How does a small protein hold on to a surface where oily patches lie among charged side chains? It has to cover the nonpolar parts without burying a charge that has no partner. That is the problem posed by this site on profilin, an actin-binding protein, here from a percomorph fish. The structures and outcomes that follow are all computed, and none was measured in an experiment.

The target's sequence: MSWDQYISNLLTPNEDGSMVIQHAAICGIATESVWASSTGFNVTPEEIKKLMSNRANFSKCGPFIAGKKCMMLRDDLDEEKMYTLQLRTSTDAEGNNYSVCVGKTLSALIIVQGYKDVSGGPICTKLYKIVDYLREQNI

The starting binder, a 66-residue minibinder: ESYREALERLKREIRRIFEGEIERHRREYEEWKRENPEASEEDDEEFEAFIRELERHDEEFLEALN

Computed backbone of the complex, before any changes:
């Protein structure tokens, strides 16, 4: 399966028809570069680098994801059986904020952003399942 | 082991991780309060709101695994 197909799968509605993930990007860990992304979700190399390095400051000054300032809810990115980082964007000028989840495979970071008003649990679980699958495949 | 049994074992493992992390947050907050005796009701309210958000995410995460 190509990385663009993984993006398409993440954006596909759940079996119940619910639309949970609005944007996604798949980034190479070694290269700190975007391999594939949904249109308009512009994750930068600097954002990738920060996610891979020192996250200790995220409780005070959260990271940026595709240009949006985020608050950290929980950092399990290096935790066995999880490999996810749960974030939420700051409220924008229109009063909206979004769930963001980062998953880490052996070779990639996968970053997803939900639609407005979608809670983070379902978003993070959908990403978790793909991360778990890829890690089982040694990817 | 059946699919259902494997799923329930995975959910128990993840729940244990989540619960342990919440316990750590509570312990760290109590330690912070000991170091900051001027801590207020607002600090307590913010902490409990943070914990409730985590608990909500955890419950929804585990439910979505089904």
């Amino acid at each position: 399966m190509s990385w663009d197909q993984y993006i398409s799968n993440l954006l596909t509605p759940n079996e119940d028809g619910s639309m949970v993930i609005q944007h996604a990007a798949i980034c190479g860990i070694a290269t700190e570069s975007v391999w594939a992304s949904s249109t308009g979700f512009n994750v930068t190399p600097e954002e990738i680098k920060k996610l891979m390095s020192n996250r200790a400051n995220f409780s005070k000054c959260g990271p940026f994801i595709a240009g949006k300032k985020c608050m950290m809810l929980r950092d399990d990115l290096d935790e066995e059986k999880m490999y996810t980082l749960q974030l939420r964007t700051s409220t924008d000028a229109e009063g909206n904020n979004y769930s963001v989840c980062v998953g880490k495979t052996l070779s990639a970071l996968i970053i997803v952003q939900g639609y407005k008003d979608v809670s983070g649990g379902p978003i993070c679980t959908k990403l978790y399942k793909i991360v778990d699958y890829l890690r089982e495949q040694n990817i | 082991e059946s699919y259902r049994e494997a799923l329930e074992r995975l959910k128990r493992e993840i729940r244990r991780i989540f619960e342990g992390e919440i316990e750590r947050h509570r312990r760290e907050y109590e330690e912070w309060k000991r170091e900051n005796p001027e801590a207020s009701e607002e600090d307590d309210e913010e902490f409990e709101a943070f914990i409730r958000e985590l608990e909500r995410h955890d419950e929804e995460f585990l439910e979505a695994l089904n």

The binder lays two helices across the target's strands, which carry Leu73, Arg74 and Met82, and a target helix running from Gly120 past Tyr128 to Asp132. Each variant is compared with the parent, the best design up to that point.

Binder Phe18 rests on target Arg74 and Met82, and binder Glu53 on target Leu73. Will the target be bound less tightly after F18V and E53R?

Prediction: Yes, much less tightly, and the model cannot place the variant with confidence. Valine may be too small to replace the ring, and the reversed charge may be unwelcome near the target's arginines, but the two effects cannot be separated.

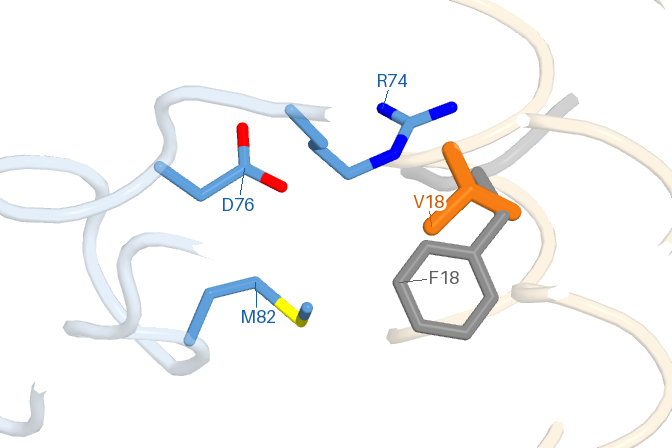
F18V near target Arg74, Asp76 and Met82, with the old side chain gray, the new one orange and the target's residues blue. In every panel, a dashed line is a polar contact in that particular model; the description keeps to bonds found in a majority of the models.

Binder His57 lies over target Gly120 and Gly121, while binder Ala64 touches target Thr125 and makes a backbone hydrogen bond with Lys129. Would H57T and A64R strengthen the grip?

Prediction: No, binding stays roughly where it was, and the parent is kept. Thr57 leaves the glycines and hydrogen-bonds to target Gln86. Arg64 reaches target Pro122 but loses the bond to Lys129. Gains and losses may cancel.

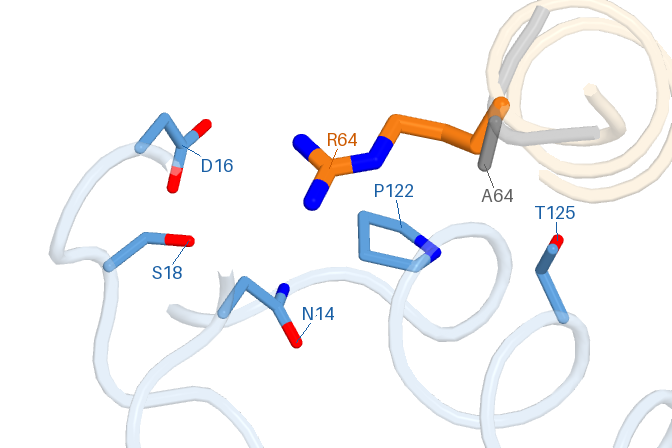
A64R with target Asn14, Asp16, Ser18, Pro122 and Thr125.

Binder Phe18 covers target Arg74 and Met82, and binder Leu65 leans on target Thr125 and Tyr128. True or false: F18H with L65M changes binding very little.

Prediction: False; binding deteriorates, and no reliable pose emerges. Histidine keeps a ring but is smaller and more polar, which may suit Met82 poorly. The more flexible methionine at 65 could also contribute.

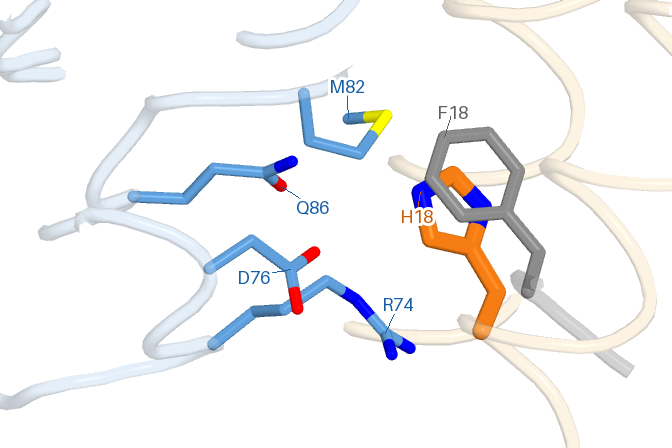
F18H with target Arg74, Asp76, Met82 and Gln86.

Binder Ile14 sits against target Met82 and Tyr128. Is it correct to say that the I14F variant outperforms the parent?

Prediction: Incorrect; it underperforms, and its position on the target is uncertain. Both side chains are nonpolar, so shape is the likely problem: a broad, rigid ring may not fit where isoleucine does.

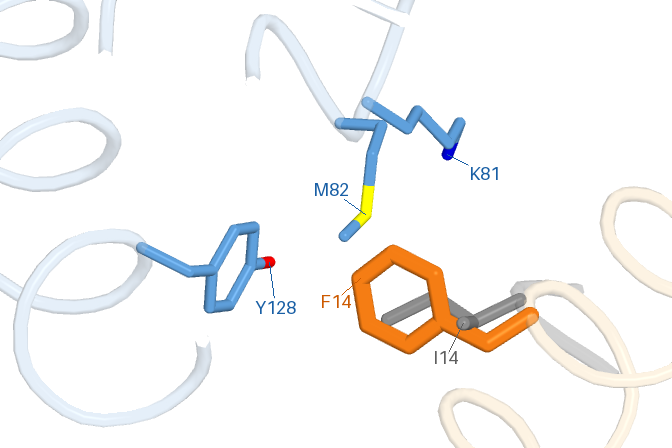
I14F with target Lys81, Met82 and Tyr128.

Binder Phe61 nestles among target Met82, Cys124, Thr125 and Tyr128, close to where binder Phe18 meets Arg74 and Met82. Will the target be bound less tightly after F18M and F61L?

Prediction: Yes, far less tightly, with no dependable complex. Both replacements remain oily, which suggests that at least one of these positions needs the size or flat face of an aromatic ring.

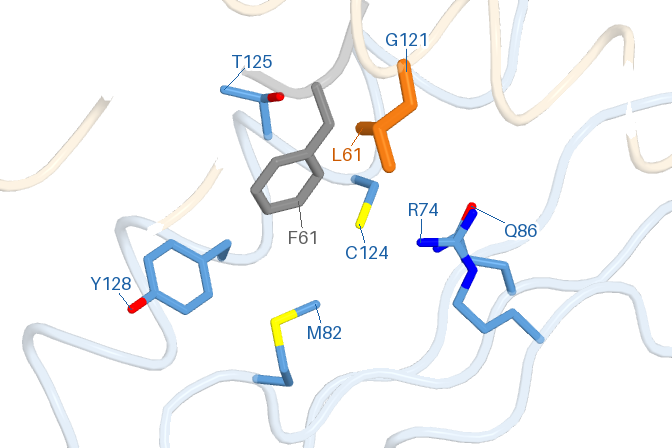
F61L with target Arg74, Met82, Gln86, Gly121, Cys124, Thr125 and Tyr128.

Binder Leu54 touches target Leu73 and Arg74, and binder Asp58 forms a salt bridge with that arginine. Would L54K and D58V strengthen the grip?

Prediction: No, they weaken it greatly, and the model finds no convincing arrangement. Together they put a positive charge beside Arg74 and remove a negative partner, so repulsion is a plausible cause.

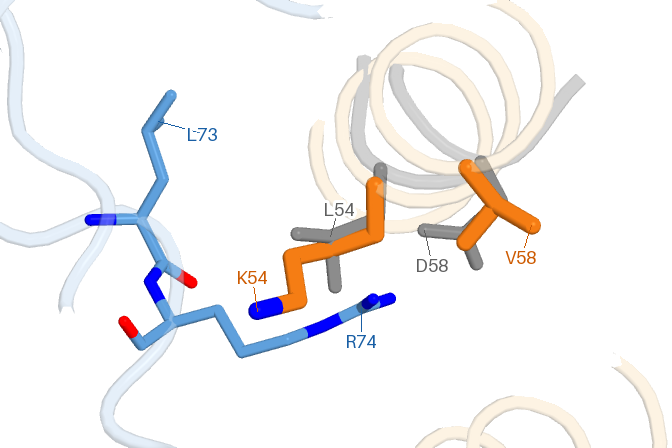
L54K and D58V near target Leu73 and Arg74, with the variant laid onto the parent's pose.

Binder Phe61 fills the space between target Met82 and the target helix, and binder Ala64 meets Thr125 and Lys129 on that helix. True or false: F61A with A64V changes binding very little.

Prediction: False; binding deteriorates sharply, and the pose is in doubt. Alanine probably leaves a cavity that a slightly larger residue one turn away cannot fill, though valine may carry its own cost.

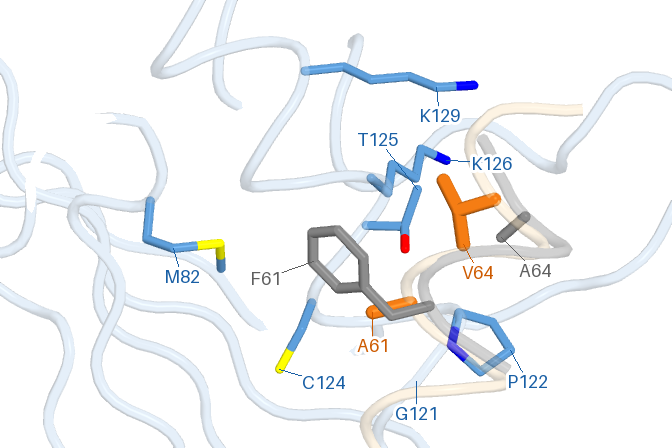
F61A and A64V, laid onto the parent's pose, with target Met82, Gly121, Pro122, Cys124, Thr125, Lys126 and Lys129.

Binder Glu21 forms a salt bridge with target Arg74 but also lies near the negative Asp76 and Glu79. Binder Arg56 has no lasting contact with the target. Is it correct to say that the variant with E21D and R56K outperforms the parent?

Prediction: Correct; it does, and it becomes the new parent. Asp21 keeps the salt bridge and is no longer close to target Glu79, while Lys56 stays out of contact. Elsewhere, binder Ile17 gains contact with target Glu79 and binder His25 bonds to the backbone of target Leu73, though binder Glu53 and Leu54 lose some packing. The shorter acid may ease repulsion, but it is not tested alone.

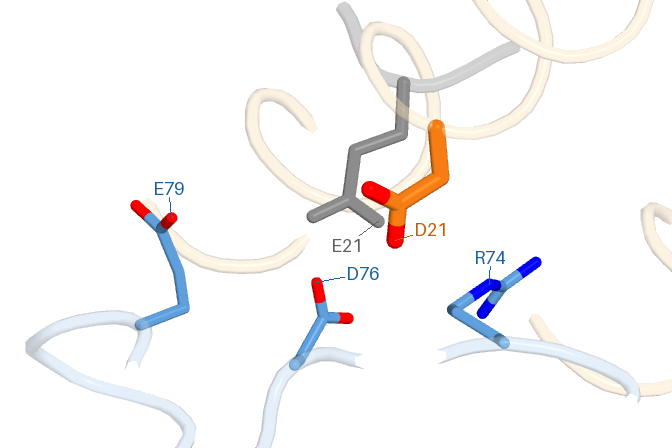
E21D with target Arg74, Asp76 and Glu79.

Binder Leu10 only grazes target Tyr128. Will the target be bound less tightly after L10R?

Prediction: No, much more tightly, and the edit is carried forward. Arg10 hydrogen-bonds to target Tyr128 and forms a salt bridge with Asp132. Its long, charged side chain apparently reaches polar partners that leucine could not use. Binder Glu13 and Leu65 also gain packing, on target Lys81 and Lys129 respectively.

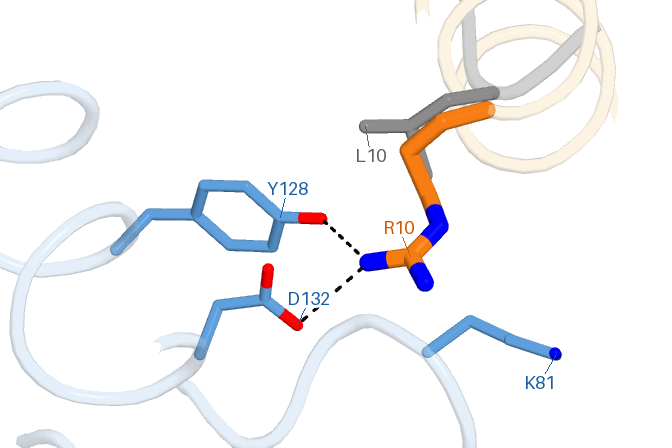
L10R with target Lys81, Tyr128 and Asp132.

Binder Arg9 makes no steady contact, while binder Ala64 still meets target Thr125 and Lys129. Would R9E and A64Q strengthen the grip?

Prediction: No, they weaken it, so the parent stays. Gln64 keeps alanine's contacts and adds target Pro122, and Glu9 remains clear of the target. Nothing in these contacts explains the decline.

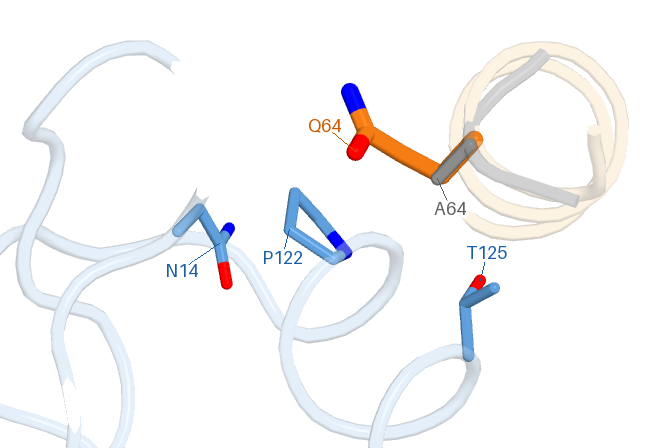
A64Q with target Asn14, Pro122 and Thr125.

Beyond binder Ala64, with its contacts to target Thr125 and Lys129, the terminal Asn66 just brushes that lysine. True or false: A64L with N66Q changes binding very little.

Prediction: False; binding improves, and both edits join the parent. Leu64 lies on target Pro122 and Thr125, while Gln66 remains marginal. Binder Glu60 also gains contact with Pro122, although the backbone hydrogen bonds from binder 61 and 64 drop out. Arginine and glutamine reached the proline too, so if position 64 is responsible, leucine's nonpolar character probably matters as well as its reach.

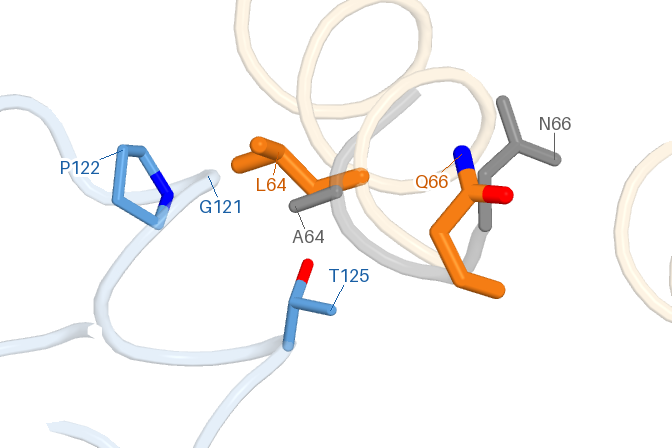
A64L and N66Q with target Gly121, Pro122 and Thr125.

Binder Phe61 contacts target Met82, Cys124, Thr125 and Tyr128, and binder Leu64 covers target Pro122 and Thr125. Is it correct to say that the variant with F61V and L64S outperforms the parent?

Prediction: Incorrect; it underperforms by a wide margin and cannot be docked with confidence. Both edits strip away nonpolar surface. Leucine, alanine and valine at 61 have each accompanied a large predicted loss, though always with a second edit.

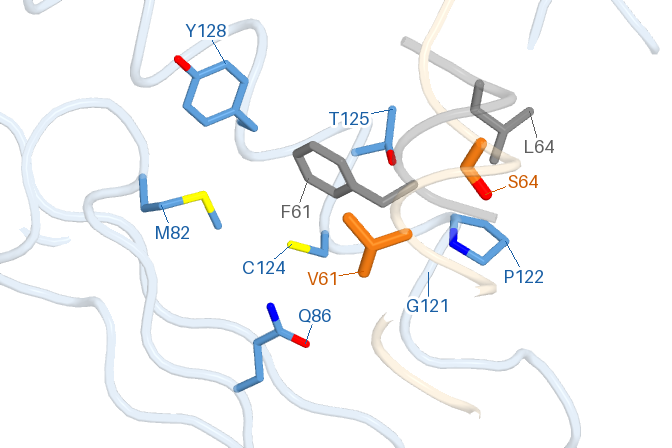
F61V and L64S with target Met82, Gln86, Gly121, Pro122, Cys124, Thr125 and Tyr128.

In the current parent, binder His57 touches target Gln86, Gly120, Gly121 and Cys124. Will the target be bound less tightly after H57R?

Prediction: No, about equally tightly, and the edit is not kept. Arg57 stays on the glycines and hydrogen-bonds to target Gln86 and Ser99, but it comes close to target Arg88. Repulsion may offset the new bonds.

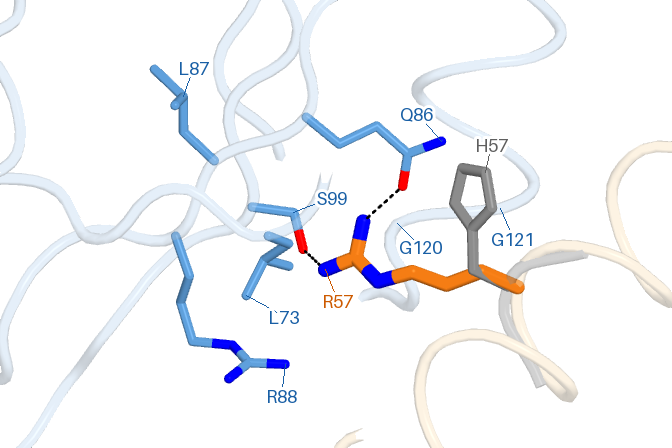
H57R with target Leu73, Gln86, Leu87, Arg88, Ser99, Gly120 and Gly121.

Binder Asp21 pairs with target Arg74. Binder Glu60 hydrogen-bonds to target Ser119 and the backbone of Gly121, and rests against Pro122. Would D21N and E60H strengthen the grip?

Prediction: No, they weaken it severely, leaving no trustworthy pose. Asparagine cannot form a salt bridge, and histidine lacks the negative charge that suits the exposed backbone NH groups at the start of a helix. Either loss could account for the result.

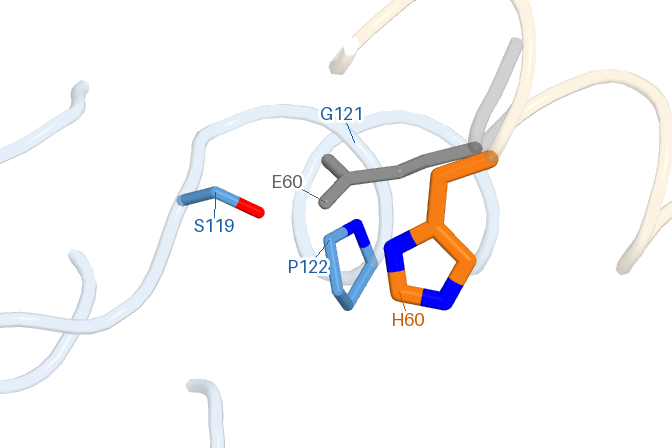
E60H with target Ser119, Gly121 and Pro122.

Binder Ile17 now leans on target Glu79. True or false: I17Y changes binding very little.

Prediction: True, and the parent is unchanged. Tyr17 hydrogen-bonds to target Asp76 and spreads over Glu79 and Lys81. Meanwhile binder Glu13 loses its salt bridge with Lys81 and binder Ile14 slips off target Met82, so the larger ring seems to trade old contacts for new.

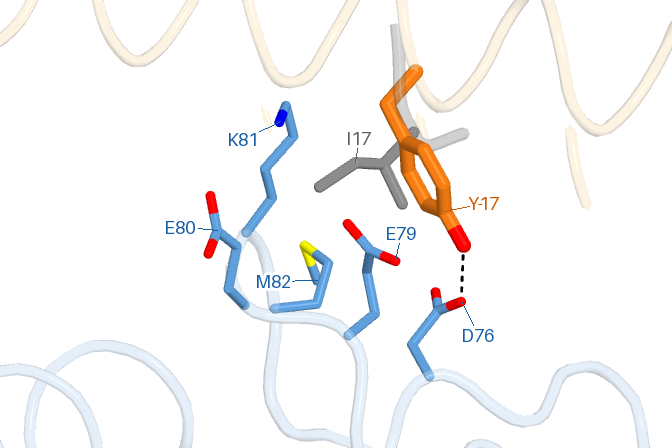
I17Y with target Asp76, Glu79, Glu80, Lys81 and Met82.

Binder Ile17 touches target Glu79, and binder His57 sits on target Gln86, Gly120, Gly121 and Cys124. Is it correct to say that the variant with I17L and H57N outperforms the parent?

Prediction: Correct; it outperforms the parent and replaces it. Leu17 only skims target Glu79 and Met82, while Asn57 hydrogen-bonds to the backbone of both glycines. Binder Glu53 settles against target Leu73 and Arg88, and binder Asp21 is no longer near target Asp76, though binder His25 loses its hydrogen bond. A small amide plausibly suits the open backbone at the glycines, but the credit cannot be divided between the edits.

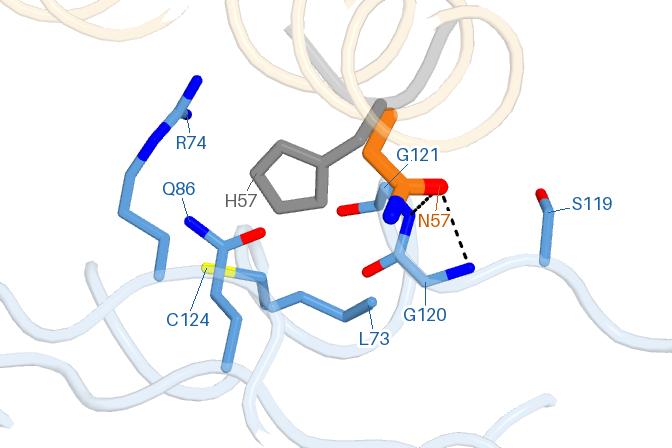
H57N with target Leu73, Arg74, Gln86, Ser119, Gly120, Gly121 and Cys124.

This last variant is the best overall. It carries L10R, I17L, E21D, R56K, H57N, A64L and N66Q, has a confidently modelled interface, and is predicted to bind far better than the starting design.

Its sequence: ESYREALERRKREIRRLFEGDIERHRREYEEWKRENPEASEEDDEEFEAFIRELEKNDEEFLELLQ

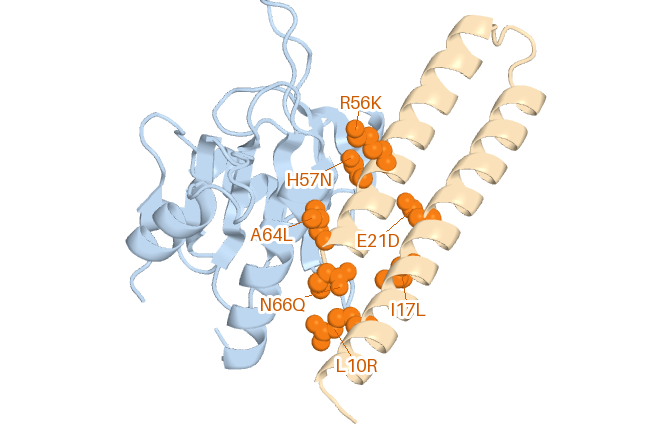
The final complex, with the target pale blue, the binder pale orange and the side chains that differ from the start as orange spheres.

What, then, does this target want? The predictions favor a nonpolar center around target Met82 and Tyr128, built from binder Ile14, Phe18 and Phe61. Leucines extend it, with binder 54 on target Leu73, 64 on Pro122 and Thr125, and 65 on Tyr128 and Lys129.

Around that center, they favor matched polar partners. The clearest is arginine at binder 10, which engages target Tyr128 and Asp132. The best design also offers aspartates at 21 and 58 to target Arg74, and glutamates at 13 and 53 to target Lys81 and Arg88. Its Asn57 and Glu60 hydrogen-bond to the start of the target helix.

The predictions argue against a bulky ring at binder 14. With less certainty, since the edits came in pairs, they also argue against shrinking either phenylalanine, removing the acids at 21, 58 or 60, or placing a positive charge beside target Arg74. Larger side chains at binder 17 and 57 bring no predicted gain, so a new contact seems worth having only when it neither displaces an old one nor brings like charges together.